Antibody variants against a UPF0102 protein

The target is UPF0102 protein SAMN05421659_11636 from Bacillota: MALNKRVIGAIWEQAAINYLKNIGYEILETNYRCRIGEIDIIAKDEEYFVFIEVKYRKTSFMGDPFDAINSKKQNTIRKTASYYLLCHNLGENTPCRFDAVGILGITITLIKDAF

The starting antibody Fv, numbered sequentially along each chain: VH: QVQLQQPGAELVKPGASVKLSCKASGYNFTDSSMHWVKQRPGRGLEWIGRIVPLLGTTKYNEKFKSKATLTVDKPSSTAYMQLSSLTSEDSAVYYCAREDQVNPNEWFYWGQGTTLTVSS VL: QAVVTQESALTTSPGETVTLTCRSSTGAVTRANYANWVQEKPDHLFTGLIGGKLIRVPGVPARFSGSLIGDKAALTITGAQTEDEAIYFCALRINRLWVFGGGTKLTVL

In silico complex, binder last:
Amino acid sequence: MALNKRVIGAIWEQAAINYLKNIGYEILETNYRCRIGEIDIIAKDEEYFVFIEVKYRKTSFMGDPFDAINSKKQNTIRKTASYYLLCHNLGENTPCRFDAVGILGITITLIKDAF
Amino acid sequence: QVQLQQPGAELVKPGASVKLSCKASGYNFTDSSMHWVKQRPGRGLEWIGRIVPLLGTTKYNEKFKSKATLTVDKPSSTAYMQLSSLTSEDSAVYYCAREDQVNPNEWFYWGQGTTLTVSS
Amino acid sequence: QAVVTQESALTTSPGETVTLTCRSSTGAVTRANYANWVQEKPDHLFTGLIGGKLIRVPGVPARFSGSLIGDKAALTITGAQTEDEAIYFCALRINRLWVFGGGTKLTVL
Repeated sequence: MALNKRVIGAIWEQAAINYLKNIGYEILETNYRCRIGEIDIIAKDEEYFVFIEVKYRKTSFMGDPFDAINSKKQNTIRKTASYYLLCHNLGENTPCRFDAVGILGITITLIKDAF
Repeated sequence: QVQLQQPGAELVKPGASVKLSCKASGYNFTDSSMHWVKQRPGRGLEWIGRIVPLLGTTKYNEKFKSKATLTVDKPSSTAYMQLSSLTSEDSAVYYCAREDQVNPNEWFYWGQGTTLTVSS
Repeated sequence: QAVVTQESALTTSPGETVTLTCRSSTGAVTRANYANWVQEKPDHLFTGLIGGKLIRVPGVPARFSGSLIGDKAALTITGAQTEDEAIYFCALRINRLWVFGGGTKLTVL
């Protein structure tokens, strides 16, 4: 019996959430979706609203976890983040940042202001 | 100890391109961002852009988007900035500067700069 | 676009306390602007002093401190020394881009 891919993804996203909380991020939302796109984690780091992409790889044979964040994905995340801010009545000058979390095996790597 | 090594000088002709290097040591090259800054006398400092070596992602000052291209070579821990279609306005000192990944937007460790002269 | 403004020059004496300021054309400087301070000494020697969380870069003398005062970022040198004669730049993160001030030439006499 094969494990559900969404269950496996949820386990690794929870690991990323726990890591982010441990370094002081406040988690606002997970798996945010709208018709524009999706954002894995929305958090706050001091004044900054942080929009976070999480990537998991089981082994290095599948490549570096950050290689999957191409320019089209980045632009979709940026547009989705703008929509989130608009929906929460936050102005254009709201400080925001885009982070990436890569998970390779048991190693978690955070790149702040990654795109 | 963080060190950023840049060539001291480059002399190039108008219309050519040049690729400036910044060799990093004393830290894990893929754990931080590399910034590039232009200095002209009387014009202060101008931020050109930055590259995240791990991802190859870049961000540019709009003024420099058509002038500068940032790349990295991870095995040699070297960052590069290519400047194209050189004119006398490109004559300046160019610095690389490291941004700490653990505390982003902090800890700019600077190279000694490369003096670029575009000779007519 | 955004302009970051610093005093063009300040003069102080050894042992005195001097404060350099950094103002943004877009509004009050806050912690979200990640004000950084760097020192330029002769022959293009740049040294980071204060990071964006107002923390001294390791190895920087304790007489240097960063703060927010009113609407501005500030660099304070408590007990200035003759070797502190230099040009000091601030940099602010504004709209996800970095903007440098024009620099303050500090003279210590």

All structures and changes in binding described here are computed, and none has been checked by experiment.

1. What does heavy V52F/V102R do, given that heavy Val52 (CDR-H2) packs against target Ala114 and heavy Val102 (CDR-H3) makes a backbone hydrogen bond to target Lys112? Prediction: Affinity falls sharply, and no reliable pose emerges. Phenylalanine may crowd Ala114, or arginine may be repelled by Lys112. The starting design remains the template for further mutations.

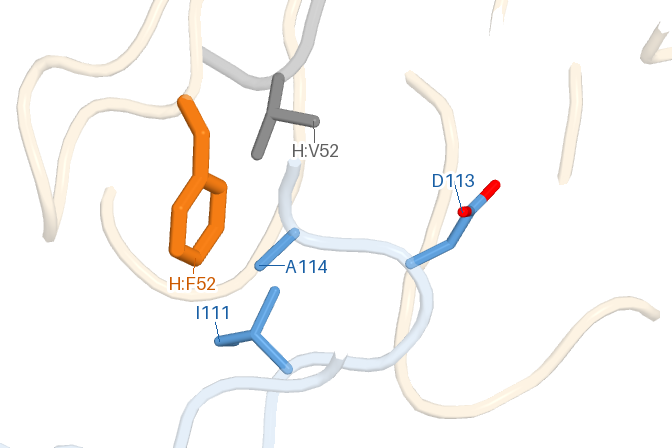
Heavy V52F near target Ile111, Asp113 and Ala114, with the old side chain gray, the new one orange and target residues blue. Here and below, any dashes link polar atoms that lie close in one sampled model; only those that persist from model to model count as bonds in the text.

2. How does heavy V102G/light K53R fare, which changes the same valine and a CDR-L2 lysine lying near the like-charged target Lys112? Prediction: Affinity rises, and this variant becomes the template. Heavy Gly102 makes no lasting contact. Light Arg53 forms salt bridges with target Asp45 and Glu46, which probably outweigh its closeness to target Arg97 and Lys112, though the glycine may also contribute.

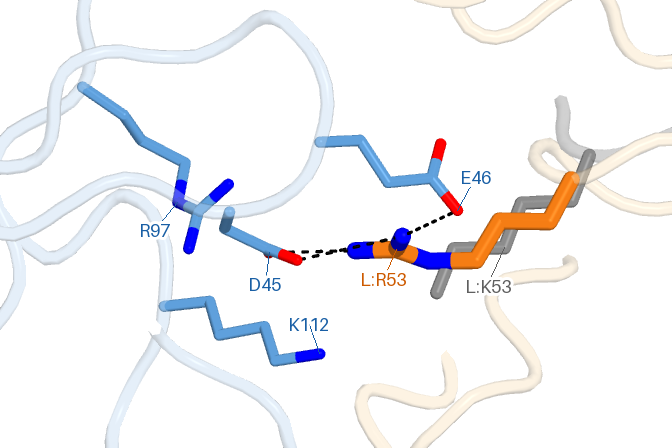
Light K53R with target Asp45, Glu46, Arg97 and Lys112.

3. Heavy Thr57 (CDR-H2) hydrogen-bonds to the target's Ala114 backbone, while light Ala32 (CDR-L1) packs against target Tyr48 and Pro95 and makes backbone hydrogen bonds to Glu47 and Tyr48. What follows from heavy T57R/light A32Q? Prediction: The pair is very harmful, leaving the pose uncertain. Either longer side chain may be too large for such a close approach, and neither is kept.

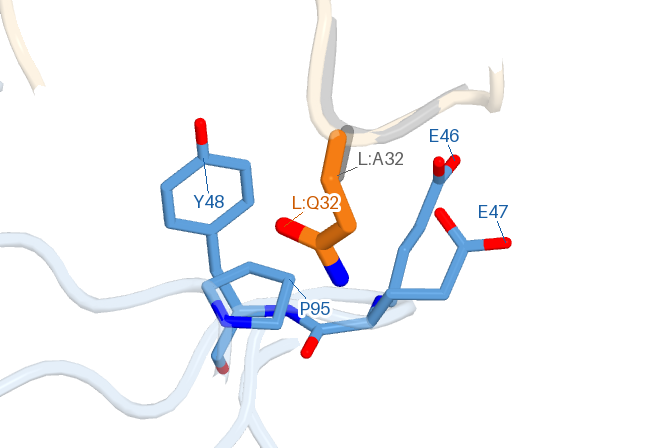
Light A32Q overlaid on the template's pose, near target Glu47, Tyr48 and Pro95.

4. What about light R53P/R96Y, where light Arg53 bridges to target Asp45 and Glu46, and light Arg96 (CDR-L3) packs on target Phe98 near the positive Arg78? Prediction: Affinity falls, so the template stands. Light Tyr96 packs against target Cys96, but light Pro53 has no stable contact. Losing the salt bridges plausibly costs more than removing nearby like charges gains.

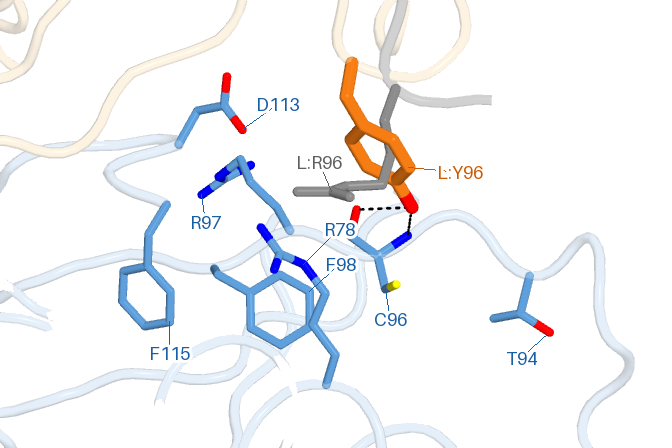
Light R96Y near target Arg78, Cys96 and Phe98.

5. Heavy Glu106 (CDR-H3) forms a salt bridge with target Lys112, and light Arg31 (CDR-L1) forms one with target Glu46. What is the effect of heavy E106M/light R31Q? Prediction: The variant is harmful and is set aside. Heavy Met106 holds no contact, and light Gln31 only grazes target Glu47. The likely cause is that charge pairing disappears with little to replace it.

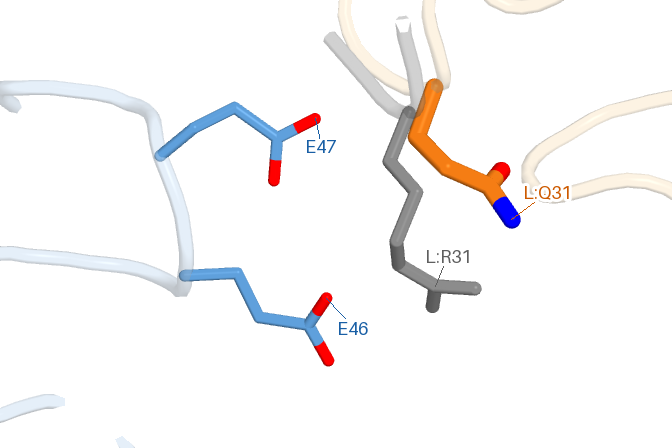
Light R31Q beside target Glu46 and Glu47.

6. Heavy Lys59 (CDR-H2) and light Arg93 (CDR-L3) both form salt bridges with target Asp113, and the arginine also hydrogen-bonds to target Tyr48. How does heavy K59M/light R93F compare? Prediction: It is harmless but no gain, so the template stays. Heavy Met59 loses contact, while light Phe93 packs against Asp113. Heavy Arg50 now pairs with that aspartate, perhaps compensating.

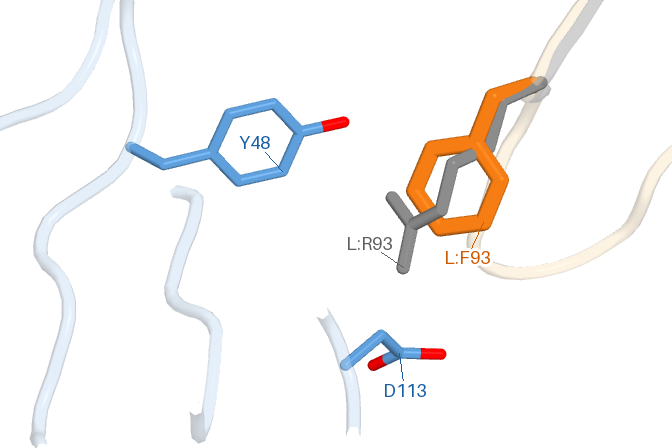
Light R93F near target Tyr48 and Asp113, with the old binder overlaid on the new pose.

7. What happens with light R93E/N95S, which reverses the charge of that same arginine and shortens a CDR-L3 asparagine with no stable target contact? Prediction: The pair is helpful and is carried forward. The pose shifts, and light Glu93 bridges to target Lys112, although it lies near the like-charged Asp113. Light Ser95 makes no steady contact. Light Ala32 loses its backbone hydrogen bonds, while heavy Asp31 gains a salt bridge with target Arg57. The benefit may come from the whole rearrangement.

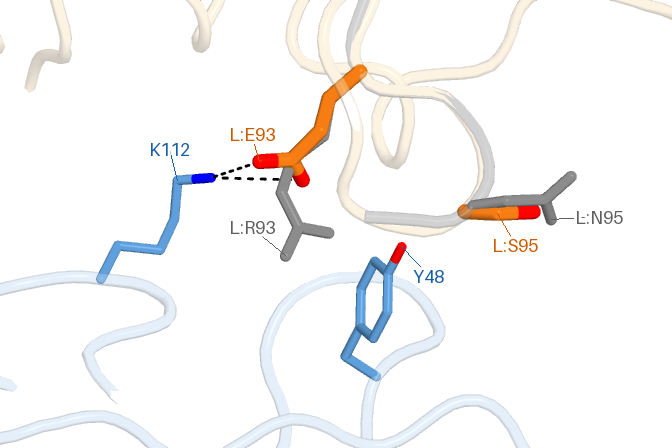
Light R93E/N95S with target Tyr48 and Lys112, the old binder overlaid on the new pose.

8. Heavy Pro104 (CDR-H3) now rests on Ile23 in a target helix, and light Arg96 packs against target Tyr48, Arg97 and Asp113, forming a salt bridge with the last. What does heavy P104S/light R96Y bring? Prediction: Affinity drops steeply, and the template is retained. Light Tyr96 packs on Tyr48 and hydrogen-bonds to the target's Cys96 backbone, but cannot form the salt bridge. Heavy Ser104 and its neighbor Asn103 lose their hold on the helix. Both losses may matter.

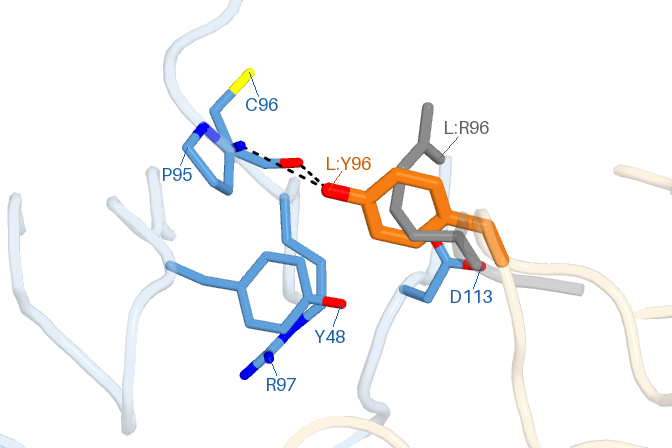
Light R96Y among target Tyr48, Cys96, Arg97 and Asp113.

9. What comes of heavy P104G/E106W, which replaces the proline on target Ile23 and the glutamate paired with target Lys112? Prediction: Affinity rises, giving a new template. Heavy Gly104 only brushes Ile23, but heavy Trp106 packs against target Tyr25, Leu110 and Lys112, and heavy Glu99 takes over the salt bridge. The broad ring probably covers surface that methionine did not, perhaps helped by glycine's flexibility.

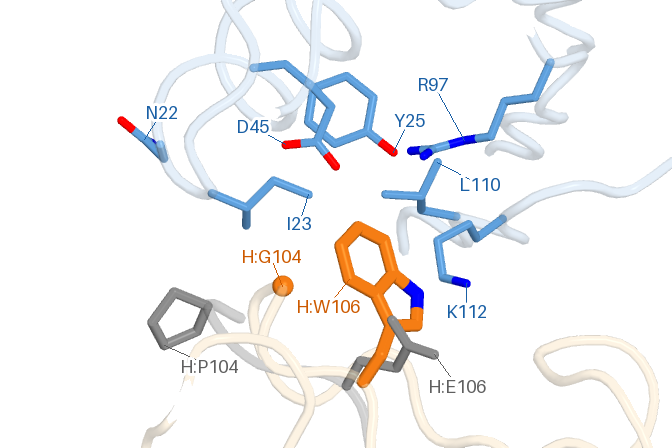
Heavy P104G/E106W near target Ile23, Tyr25, Leu110 and Lys112.

10. Heavy Asn28 (CDR-H1) lightly touches target Ser60 and Leu104, and light Arg31 packs and pairs with target Glu46. What does heavy N28G/light R31K change? Prediction: Affinity holds about level, and the template is unchanged. Heavy Gly28 gives up only marginal contact. Light Lys31 still packs on Glu46 without the salt bridge, and its retained positive charge may be enough.

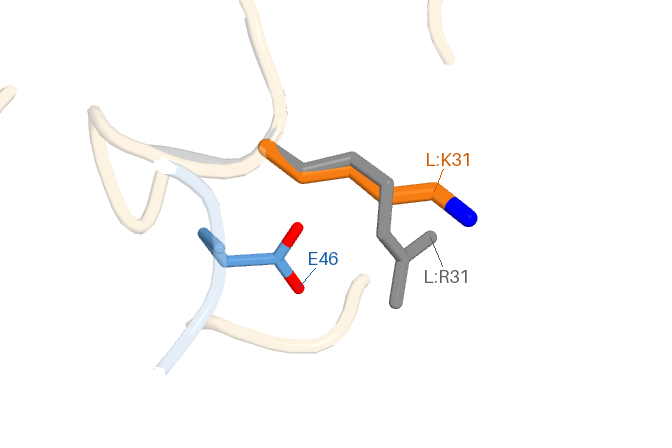
Light R31K beside target Glu46.

11. In CDR-H2, heavy Arg50 hydrogen-bonds to the target's Asp113 backbone, and heavy Leu55 packs against target Ile69 and Ala114. How does heavy R50P/L55I perform? Prediction: It is strongly harmful, yields no dependable pose and is dropped. Proline cannot donate that hydrogen bond and may distort the binder's backbone, although isoleucine's different branching could also fit poorly.

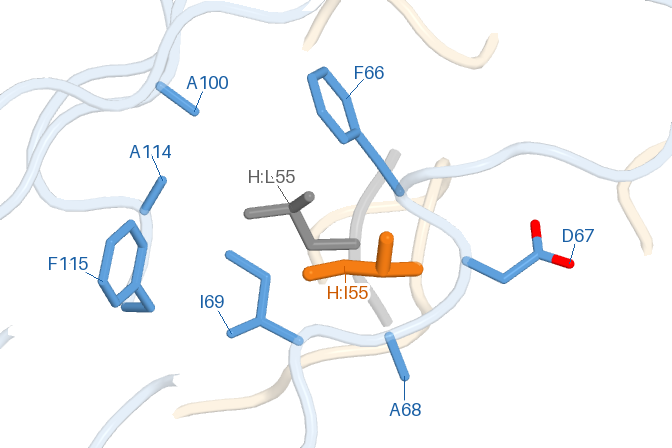
Heavy L55I overlaid on the template's pose, near target Phe66, Ile69 and Ala114.

12. What about heavy L54S/K59R in the same loop, where the leucine packs on target Arg57 and Ile111 and the lysine pairs with target Asp113? Prediction: The pair is neutral and is not adopted. Heavy Arg59 preserves the salt bridge, and heavy Ser54 contacts target Phe66. Heavy Thr30 and Asp31 lose their bonds to target Arg57, possibly offset by new ones from heavy Thr30 to target Asp64 and heavy Arg50 to Asp113.

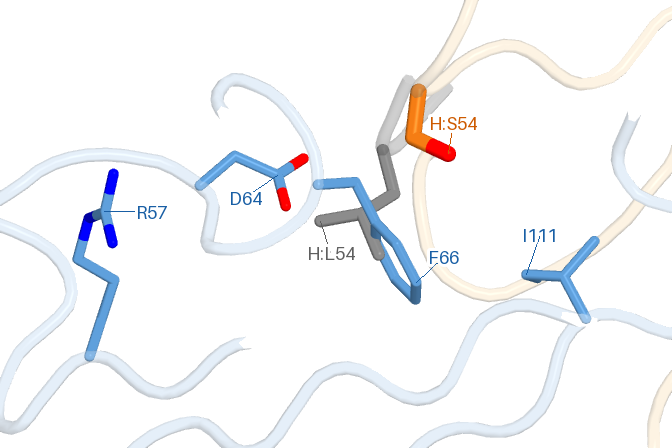
Heavy L54S among target Arg57, Asp64, Phe66 and Ile111.

13. Heavy Leu55 lies against target Ile69 and Ala114, while heavy Gly104 just reaches target Ile23. What results from heavy L55R/G104M? Prediction: Affinity falls a long way, with no trustworthy pose, so the template stays. Arginine would put a charge against nonpolar residues, and methionine may crowd CDR-H3, but their effects cannot be separated.

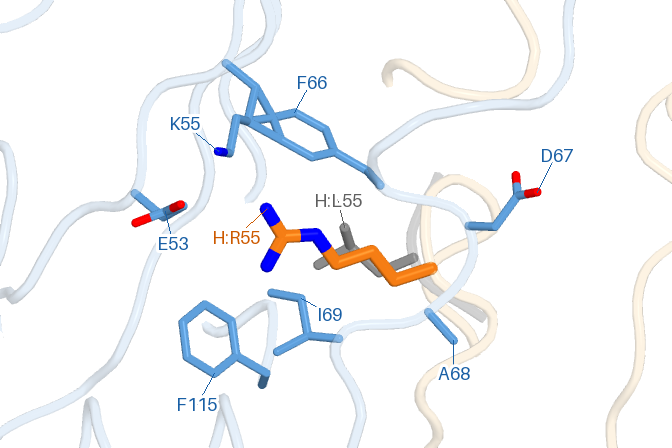
Heavy L55R overlaid on the template's pose, near target Phe66, Ala68, Ile69 and Phe115.

14. Heavy Trp106 covers target Tyr25, Leu110 and Lys112, and light Glu93 pairs with that lysine. What does heavy W106I/light E93W do? Prediction: The variant is very harmful and is discarded. Heavy Ile106 reaches only Lys112, while light Trp93 packs on target Tyr48, Arg97 and Asp113. Lys112 loses its salt bridges to both light Glu93 and heavy Glu99, which, along with the reduced packing at heavy 106, probably explains the fall.

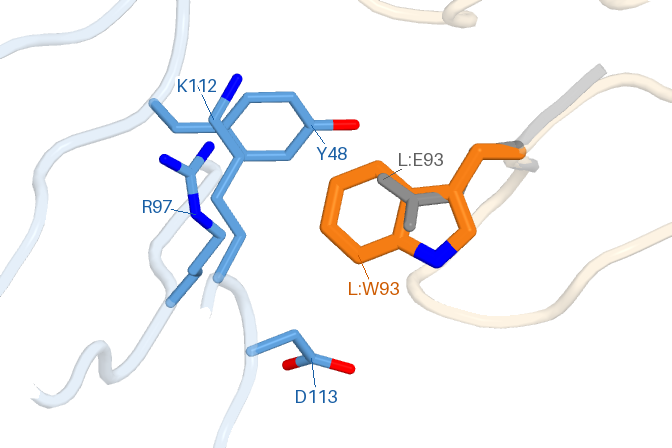
Light E93W among target Tyr48, Arg97, Lys112 and Asp113.

The best design is variant 9, which carries heavy V102G/P104G/E106W and light K53R/R93E/N95S. It is predicted to bind far better than the starting design, with a confidently modelled interface.

Its sequence: VH: QVQLQQPGAELVKPGASVKLSCKASGYNFTDSSMHWVKQRPGRGLEWIGRIVPLLGTTKYNEKFKSKATLTVDKPSSTAYMQLSSLTSEDSAVYYCAREDQGNGNWWFYWGQGTTLTVSS VL: QAVVTQESALTTSPGETVTLTCRSSTGAVTRANYANWVQEKPDHLFTGLIGGRLIRVPGVPARFSGSLIGDKAALTITGAQTEDEAIYFCALEISRLWVFGGGTKLTVL

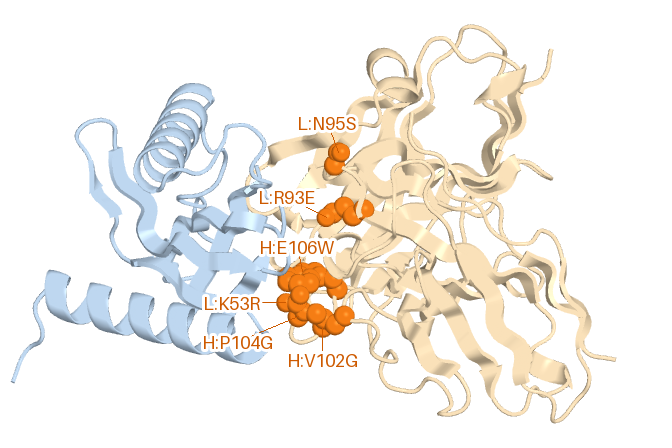
The final complex, with the target pale blue, the binder pale orange and side chains that differ from the start shown as orange spheres.

What does this target want from a binder? The predictions favor surrounding target Lys112 with acidic side chains at heavy 99 and light 93, plus a large aromatic at heavy 106 that also covers target Tyr25 and Leu110. They favor positive side chains at light 31 and 53 for the target's Asp45/Glu46 patch, and arginine at light 96 near target Asp113. Heavy Val52 and Leu55 supply nonpolar packing around target Ile69, Ile111 and Ala114, while heavy Arg50 and Thr57 hydrogen-bond to the target backbone. Heavy 28, 54 and 59 appear more tolerant.

The predictions disfavor larger side chains at heavy 52, 57, 102 and 104 or light 32, proline at heavy 50 or light 53, arginine at heavy 55, tyrosine at light 96, and giving up salt bridges without a replacement. Because every mutation came in a pair, these preferences for individual positions remain inferences.